# Minibinder variants against an Actinomyces OmpA-like protein

The binder covered a mostly helical surface, bordered by a short loop, on an OmpA-like domain-containing protein from Actinomyces. All structures were computed, and every stated effect on binding came from a calculated assessment of the interface rather than a measurement.

Target sequence: MMPIEAPTLPDLQCVPNGDGSCTATLDSDTLFDTGKATLTAEAMTIVDQLAKTVRSQSAYVQLVGHADGQGDHASNQMLSEHRANSIKQALIERGIADTAISTCGVGDTGAAPQQDDQSFRRVDALIAKSKPSSCPAR

Starting sequence of the 74-residue minibinder: DLEELNNAIFYMQMKAKDPELARLLREVFKAFSEGDYRRAYRDLQKAKRFMADHGIPFGDDGRKLEAGLRELAQ

The two are predicted to dock like this:
Amino acid sequence: MMPIEAPTLPDLQCVPNGDGSCTATLDSDTLFDTGKATLTAEAMTIVDQLAKTVRSQSAYVQLVGHADGQGDHASNQMLSEHRANSIKQALIERGIADTAISTCGVGDTGAAPQQDDQSFRRVDALIAKSKPSSCPAR
Amino acid sequence: DLEELNNAIFYMQMKAKDPELARLLREVFKAFSEGDYRRAYRDLQKAKRFMADHGIPFGDDGRKLEAGLRELAQ
Repeated sequence: MMPIEAPTLPDLQCVPNGDGSCTATLDSDTLFDTGKATLTAEAMTIVDQLAKTVRSQSAYVQLVGHADGQGDHASNQMLSEHRANSIKQALIERGIADTAISTCGVGDTGAAPQQDDQSFRRVDALIAKSKPSSCPAR
Repeated sequence: DLEELNNAIFYMQMKAKDPELARLLREVFKAFSEGDYRRAYRDLQKAKRFMADHGIPFGDDGRKLEAGLRELAQ
């Protein structure tokens, strides 16, 4: 028998960082079509959940886009930045203040060259009670 | 719609072959991503002028972006 409720996507399983903040990993293969920065319909449920979490905790969120090692560095940098920004804009449309959201892209930093690696196709959402001051180095 | 503008900037950046145009468009995106739409609009005007001076068509993405940023900058 199928569940009565829609499956709860991992409810932004936010892994504690040890400083009172936590990081939720968002799977880019779910959020975006290949090579695109436009959010899919499936992404909207995830963004709704992220917006509810940020609002309920009066939190700040930093969105860090990643890419795997396929393609060139410049394209991967641009893609990762625009993907993070697409999520930001969708959060703003859901009532999250611009000042509570920061974005950056790190491109394929840390990924093996030319390797198809799903763990690098992601956007990390750092949820914190204080405003992050800068884009994390990788 | 902010996603449409994000996409327009993205596509313009992907098509930019000239390093100076790429730099100008990165400044447009930086301002846009920070919510500074007035600066994004002014930076877009710099990119537009550069494109005109170098025979690079502004295109539909450029026109959409210009109109959207003008509205947001008010």

Each round introduced mutations into the best binder so far, called the reference, and the variant was ranked against it. The starting design, which could not be placed reliably on the target, was the first reference.

## Round 1: Leu2Met and Phe10Gln

Leu2Met and Phe10Gln together ranked worse than the starting design, which remained the reference. Both lay in the binder's first helix, where one lengthened a hydrophobic side chain and the other exchanged an aromatic ring for a polar amide. Neither design had a dependable pose, so contacts could not explain the difference.

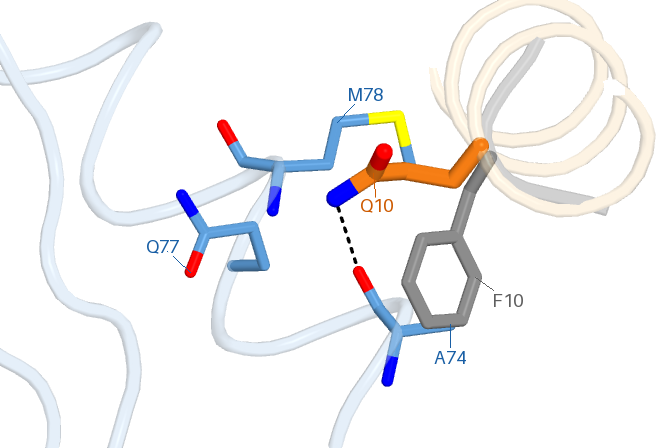
Phe10Gln near target Ala74, Gln77 and Met78, with the old binder overlaid on the new pose, the old side chain gray, the new one orange and target residues blue. Here and below, any dashes link polar atoms that lie close in one sampled model; the discussion ignores those that don't recur across predictions.

## Round 2: Glu3Asp and Phe29Tyr

The variant carrying Glu3Asp and Phe29Tyr also ranked worse and was set aside. It kept a negative charge on a shorter side chain in the binder's first helix and added a hydroxyl to a ring in the second. Placement on the target remained uncertain, leaving the decline unexplained.

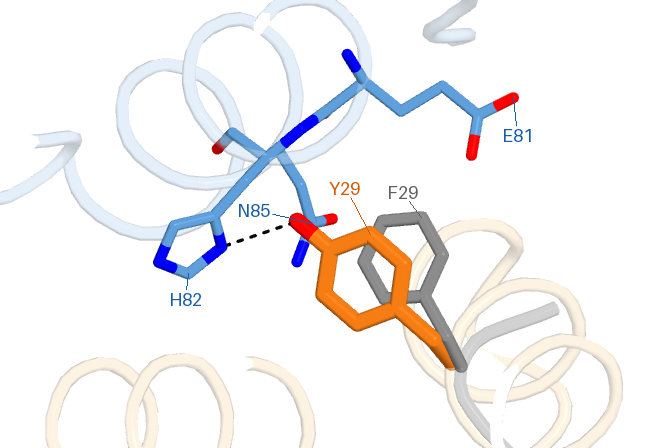
Phe29Tyr beside target Glu81, His82 and Asn85.

## Round 3: Glu3Val

Glu3Val alone ranked better and was carried forward. The binder now adopted a well-defined pose, with Val3 in its first helix resting against target Leu39, Gln89 and Ala90. This partly hydrophobic patch probably suited a compact nonpolar side chain better than glutamate or aspartate, whose charges are costly to remove from water.

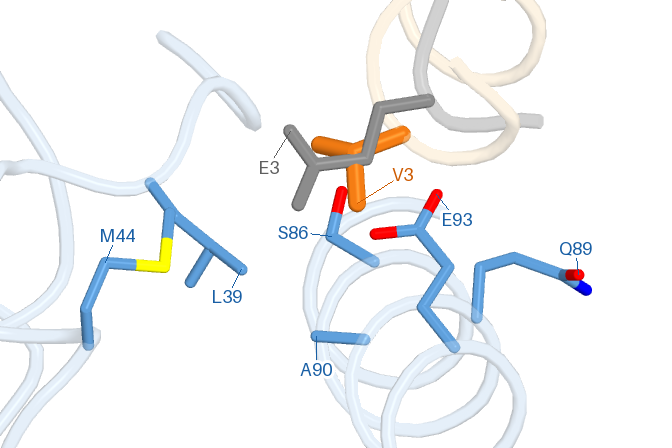
Glu3Val among target Leu39, Met44, Ser86, Gln89, Ala90 and Glu93.

## Round 4: Asn7Leu, Met14Leu and Phe32Thr

Combining Asn7Leu, Met14Leu and Phe32Thr gave a far worse ranking, and the reference stood. Binder Asn7 had hydrogen-bonded to the backbone and side chain of target Thr38, while binder Met14 and Phe32 had lain against target Met78 and Gln89, respectively. The variant had no reliable pose. A leucine side chain cannot form hydrogen bonds and threonine offers much less surface than phenylalanine, but no mutation could be singled out.

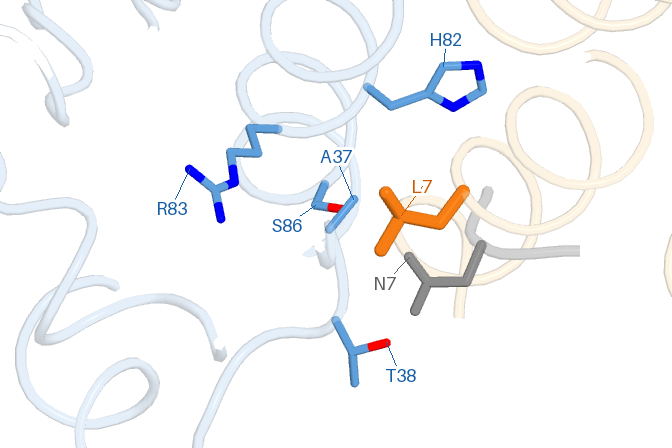
Asn7Leu near target Ala37, Thr38 and His82, with the variant overlaid on the earlier pose.

## Round 5: Phe10Val and Gln13Asn

With Phe10Val and Gln13Asn, the binder ranked far worse, and neither was kept. In the reference, binder Phe10 covered target Met78, Leu79 and His82, while binder Gln13 touched that methionine and hydrogen-bonded to the histidine. Shortening both side chains on this face of the first helix may have left the target out of reach, consistent with the loss of a defined pose.

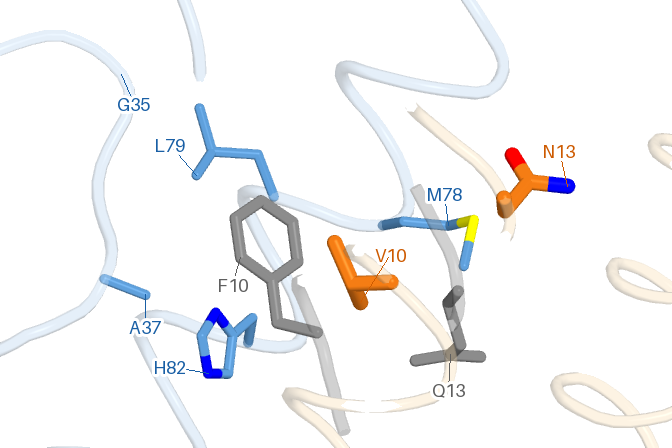
Phe10Val and Gln13Asn opposite target Met78, Leu79 and His82.

## Round 6: Arg26Lys, Phe29Leu and Phe32Tyr

Arg26Lys, Phe29Leu and Phe32Tyr, all in the binder's second helix, ranked far worse and were dropped. Binder Arg26 had only grazed target Glu81, whereas binder Phe29 had lain across target Glu81, His82 and Asn85, and binder Phe32 against target Gln89. Although each exchange was chemically conservative, the variant could not be placed with confidence. The exact shape of one or both rings may have mattered.

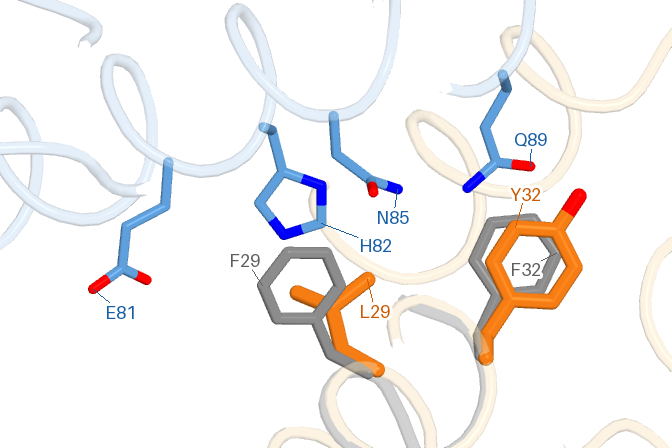
Phe29Leu and Phe32Tyr near target Glu81, His82, Asn85 and Gln89, with the variant overlaid on the earlier pose.

## Round 7: Phe32Ala and Ser33Thr

Pairing Phe32Ala with Ser33Thr ranked far worse, leaving the reference unchanged. Alanine removed the ring that had met target Gln89. Threonine added a branch, which helices tend to disfavor, where the backbone of binder Ser33 had hydrogen-bonded to target Lys88. Either could have unsettled this end of the second helix, and no dependable pose remained.

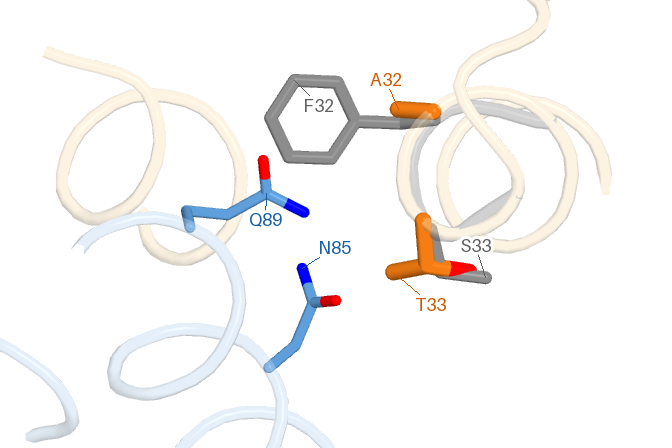
Ser33Thr and Phe32Ala near target Asn85 and Gln89, with the variant overlaid on the earlier pose.

## Round 8: Asp1Ser and Tyr11Glu

Asp1Ser with Tyr11Glu ranked better, and both joined Val3 in the reference. At the binder's amino terminus, Asp1 had placed a negative charge near target Glu93, so neutral serine, which only brushed that residue, plausibly relieved a repulsion. Binder Tyr11 had lightly touched target Lys36 and Thr38, and glutamate kept a marginal contact with the oppositely charged lysine. Binder Asn7 lost its packing against target Thr38. Both mutations may have improved the charge match, but their effects were not separated.

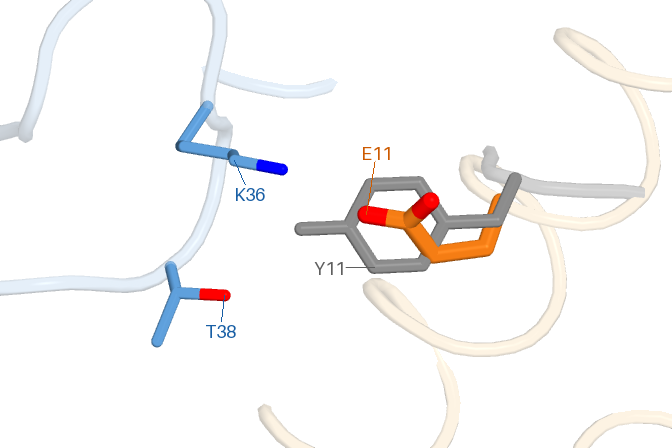
Tyr11Glu beside target Lys36 and Thr38.

## Round 9: Phe29Arg

On its own, Phe29Arg ranked far worse and was rejected. A flexible, charged side chain replaced the ring lying across target Glu81, His82 and Asn85, and the pose became uncertain. Despite the nearby glutamate, this polar stretch appeared to favor a flat nonpolar partner over an opposite charge.

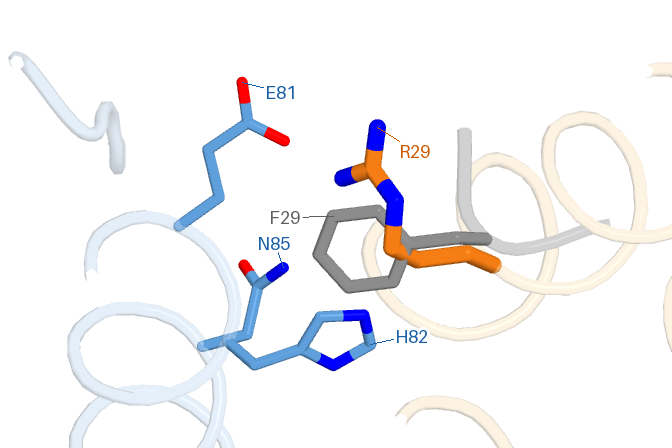
Phe29Arg opposite target Glu81, His82 and Asn85.

## Round 10: Val3Met and Phe32Gln

The Val3Met and Phe32Gln variant ranked far worse, so the reference held. Methionine kept contact with target Ala90 and reached target Met44, but gave up target Leu39 and Gln89. Binder Gln32 merely skimmed target Asn85, whereas phenylalanine had rested on target Gln89. The backbone of binder Leu2 also lost its hydrogen bond to target Glu93, suggesting a poorer fit around this end of the target helix.

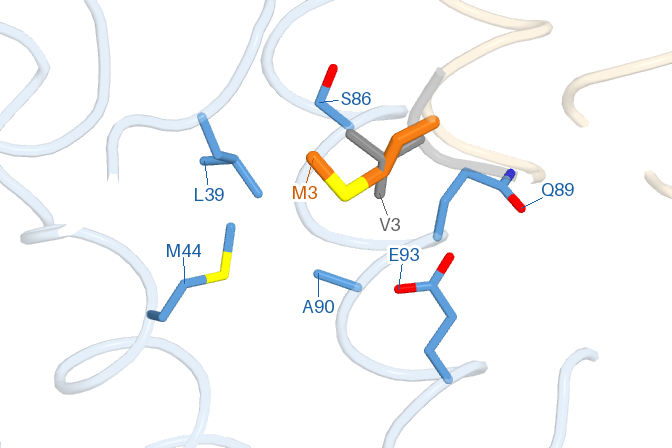
Val3Met among target Leu39, Met44, Gln89 and Ala90.

## Round 11: Ile9Val, Glu11Arg and Gln13Met

Together, Ile9Val, Glu11Arg and Gln13Met ranked far worse and were discarded. Along the binder's first helix, valine shortened a side chain that had leaned on target His82, arginine brought a like charge toward target Lys36, and methionine removed the amide that had hydrogen-bonded to target His82. Any of these might have contributed to the loss of a reliable pose.

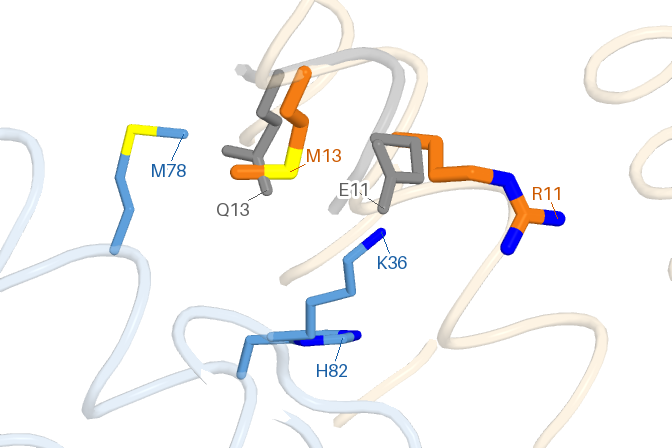
Gln13Met and Glu11Arg near target Lys36, Met78 and His82.

## Round 12: Asn6Ser and Phe10Thr

Asn6Ser and Phe10Thr produced a worse ranking and were not retained. Binder Asn6 had formed a hydrogen-bond network with target His82, Asn85 and Ser86, of which the shorter serine kept only the link to Asn85. Binder Thr10 touched and hydrogen-bonded to target His82 but lost the ring's contacts with target Ala37, Met78 and Leu79. Other contacts shifted both ways, and a new hydrogen bond from binder Ser1 to target Glu93 apparently did not offset the thinner central interface.

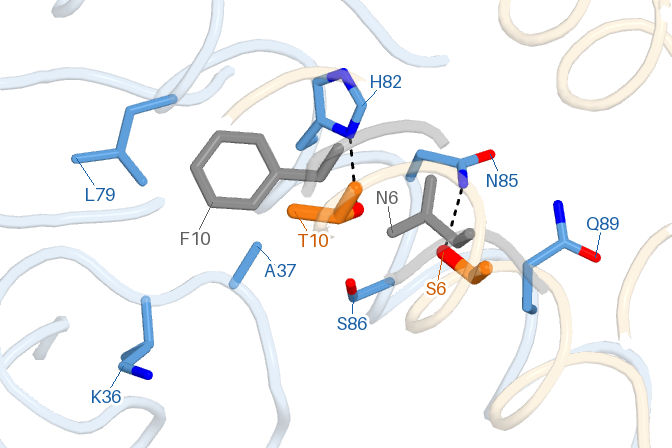
Asn6Ser and Phe10Thr near target Ala37, Leu79, His82, Asn85 and Ser86.

## Round 13: Gln13Glu, Arg26Tyr and Gly35Val

The combination of Gln13Glu, Arg26Tyr and Gly35Val ranked better and became the reference. Binder Glu13 preserved the contact with target Met78 and the hydrogen bond to target His82. Binder Tyr26 grazed target Glu81, whereas arginine had by then held no steady contact. In the loop after the second helix, binder Val35 settled against target Asp98, which glycine had scarcely reached, and binder Asn7 again packed against target Thr38. The added packing was a plausible cause, although this round did not isolate it.

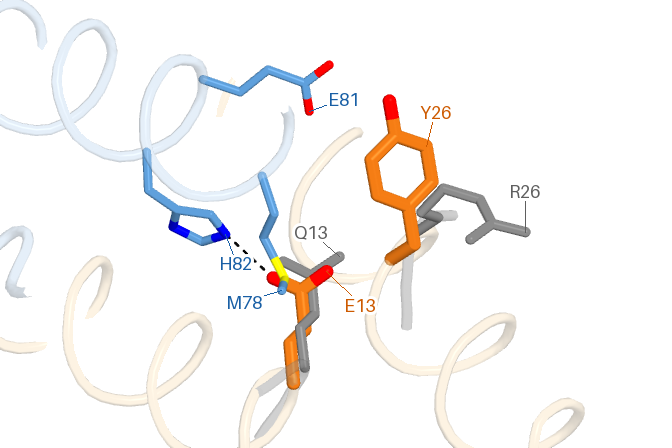
Gln13Glu and Arg26Tyr beside target Met78, Glu81 and His82.

## Round 14: Glu13Asp and Phe29Tyr

Glu13Asp with Phe29Tyr ranked far worse, and both were dropped. Each new side chain kept its predecessor's contacts, and the tyrosine added a hydrogen bond to the backbone of target Glu81. However, the backbone of binder Asn6 lost its hydrogen bond to target His82. The shorter acid or the extra hydroxyl may have shifted the binder, but the contacts did not fully explain so large a decline.

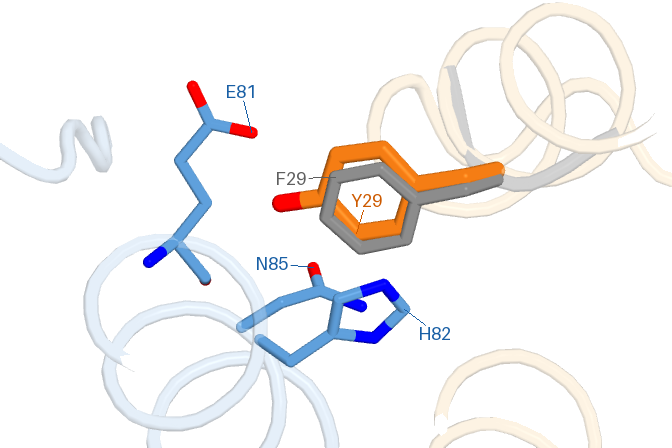
Phe29Tyr with target Glu81, His82 and Asn85.

## Round 15: Val3Trp and Phe32Thr

Introducing Val3Trp and Phe32Thr made the binder rank worse, so the reference stayed. Tryptophan retained target Leu39 and Ala90 and spread onto target Thr38, Met44 and Ser86, but left target Gln89. Binder Thr32 hardly reached that glutamine either. Broader contact at binder position 3 apparently did not compensate for uncovering it, though tryptophan was not assessed alone.

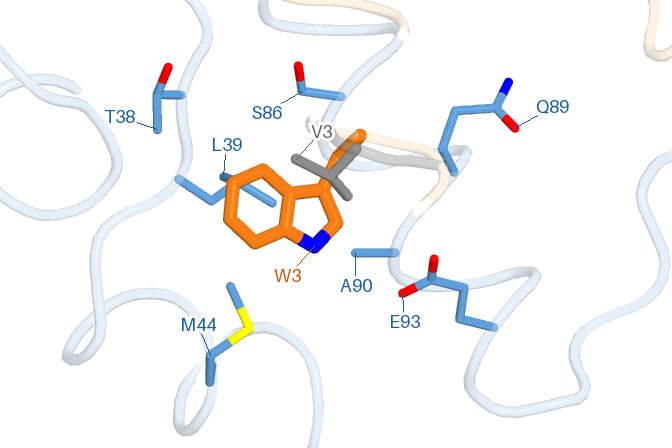
Val3Trp among target Thr38, Leu39, Met44, Ser86, Gln89 and Ala90.

## Round 16: Phe10His

Phe10His ranked about level with the reference, which kept its phenylalanine. Histidine still covered target Met78, Leu79 and His82, though not target Ala37. Elsewhere, binder Glu13 gained packing against target His82 and binder Tyr26 hydrogen-bonded to target Glu81, while binder Met14 left target Met78. The tie suggested that a flat ring mattered more here than strong hydrophobicity.

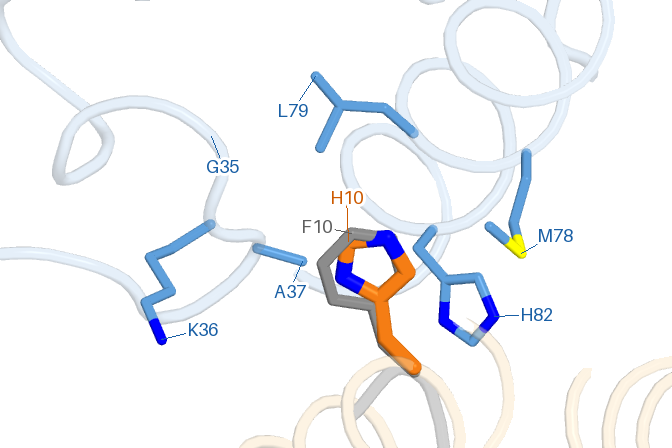
Phe10His near target Ala37, Met78, Leu79 and His82.

## Round 17: Ile9Asn, Glu11Asp and Ser33Gln

The variant with Ile9Asn, Glu11Asp and Ser33Gln ranked worse and was set aside. Binder Asn9 still met target His82, and binder Asp11 preserved the salt bridge that glutamate now made with target Lys36. Binder Gln33 kept the backbone hydrogen bond to target Lys88, adding contact with target Asn85 and a hydrogen bond to target Thr103. These contacts did not explain the decline, though losing the hydrophobic isoleucine may have destabilized the first helix.

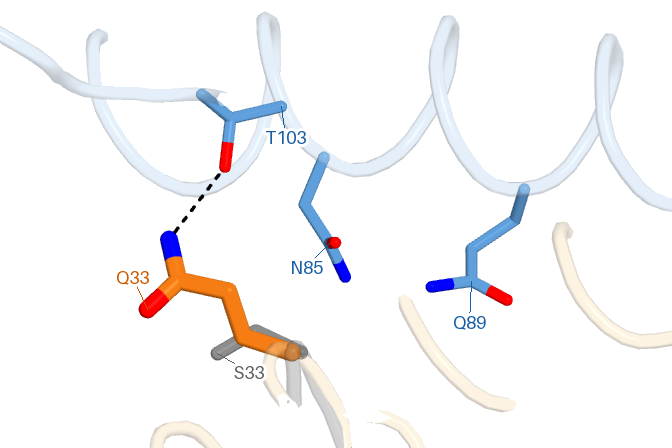
Ser33Gln beside target Asn85, Gln89 and Thr103.

## Round 18: Glu13Gln and Tyr26Arg

Glu13Gln and Tyr26Arg, both returns to starting residues, ranked better and were carried forward. Glutamine made the same contacts with target Met78 and His82 as glutamate, arginine gave up the faint touch on target Glu81, and binder Met14 gained contact with target Ser75. These small differences offered no clear explanation. The new reference differed from that of round 8 only by Gly35Val, which tied the net gain since then to the valine.

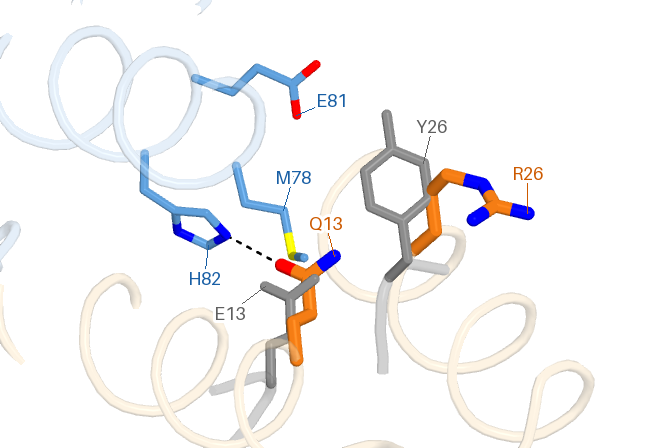
Glu13Gln and Tyr26Arg beside target Met78, Glu81 and His82.

## Round 19: Phe10Lys and Ser33Trp

Phe10Lys combined with Ser33Trp ranked far worse, and neither was adopted. Lysine put a charge where the ring had covered target Met78, Leu79 and His82. Tryptophan added bulk where the binder's backbone had approached closely enough to hydrogen-bond to target Lys88. The variant had no trustworthy pose, possibly owing to lost packing, crowding or both.

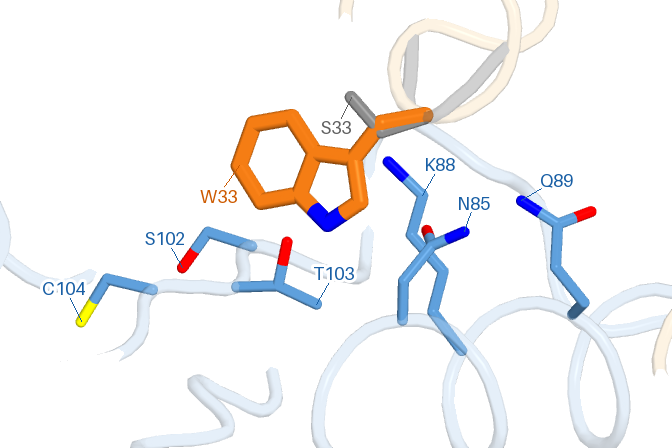
Ser33Trp near target Asn85, Lys88, Gln89 and Thr103, with the variant overlaid on the earlier pose.

## The best design and the target's preferences

The round 18 design was the best overall, ranking far better than the start and having a confidently predicted interface. It carried Asp1Ser, Glu3Val, Tyr11Glu and Gly35Val.

Final sequence: SLVELNNAIFEMQMKAKDPELARLLREVFKAFSEVDYRRAYRDLQKAKRFMADHGIPFGDDGRKLEAGLRELAQ

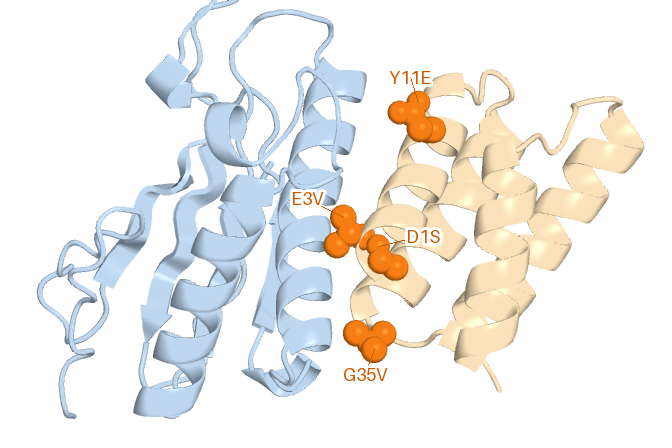
The whole final complex, with the target pale blue, the binder pale orange and the side chains that differ from the start shown as orange spheres.

The predictions favored a binder that enclosed target His82 with both rings and hydrogen-bonding groups. Binder Asn6 supplied an amide that linked target His82, Asn85 and Ser86, while binder Ile9 and Gln13 also engaged the histidine. Binder position 10 suited a flat ring, phenylalanine or histidine, over target Met78 and Leu79. At binder position 29, every variant that replaced phenylalanine ranked worse, although only arginine was tried alone.

Farther along the target helix, the predictions favored compact valines at binder position 3, against target Thr38, Leu39 and Ala90, and at binder position 35, against target Ile92 and Asp98. Target Gln89 was covered by binder Leu2 and Phe32 and hydrogen-bonded to binder Tyr37, while the small binder Ser33 reached target Lys88 through its backbone. At the edges, the preferred combination was a neutral residue near target Glu93 and an acidic one facing target Lys36.

For predicted binding, the clearest things to avoid in the binder were an acid at position 3 and arginine at position 29. Combined mutations also argued, less directly, against shortening its side chains at positions 6 and 13, enlarging the one at position 33, or removing the rings at positions 10 and 32.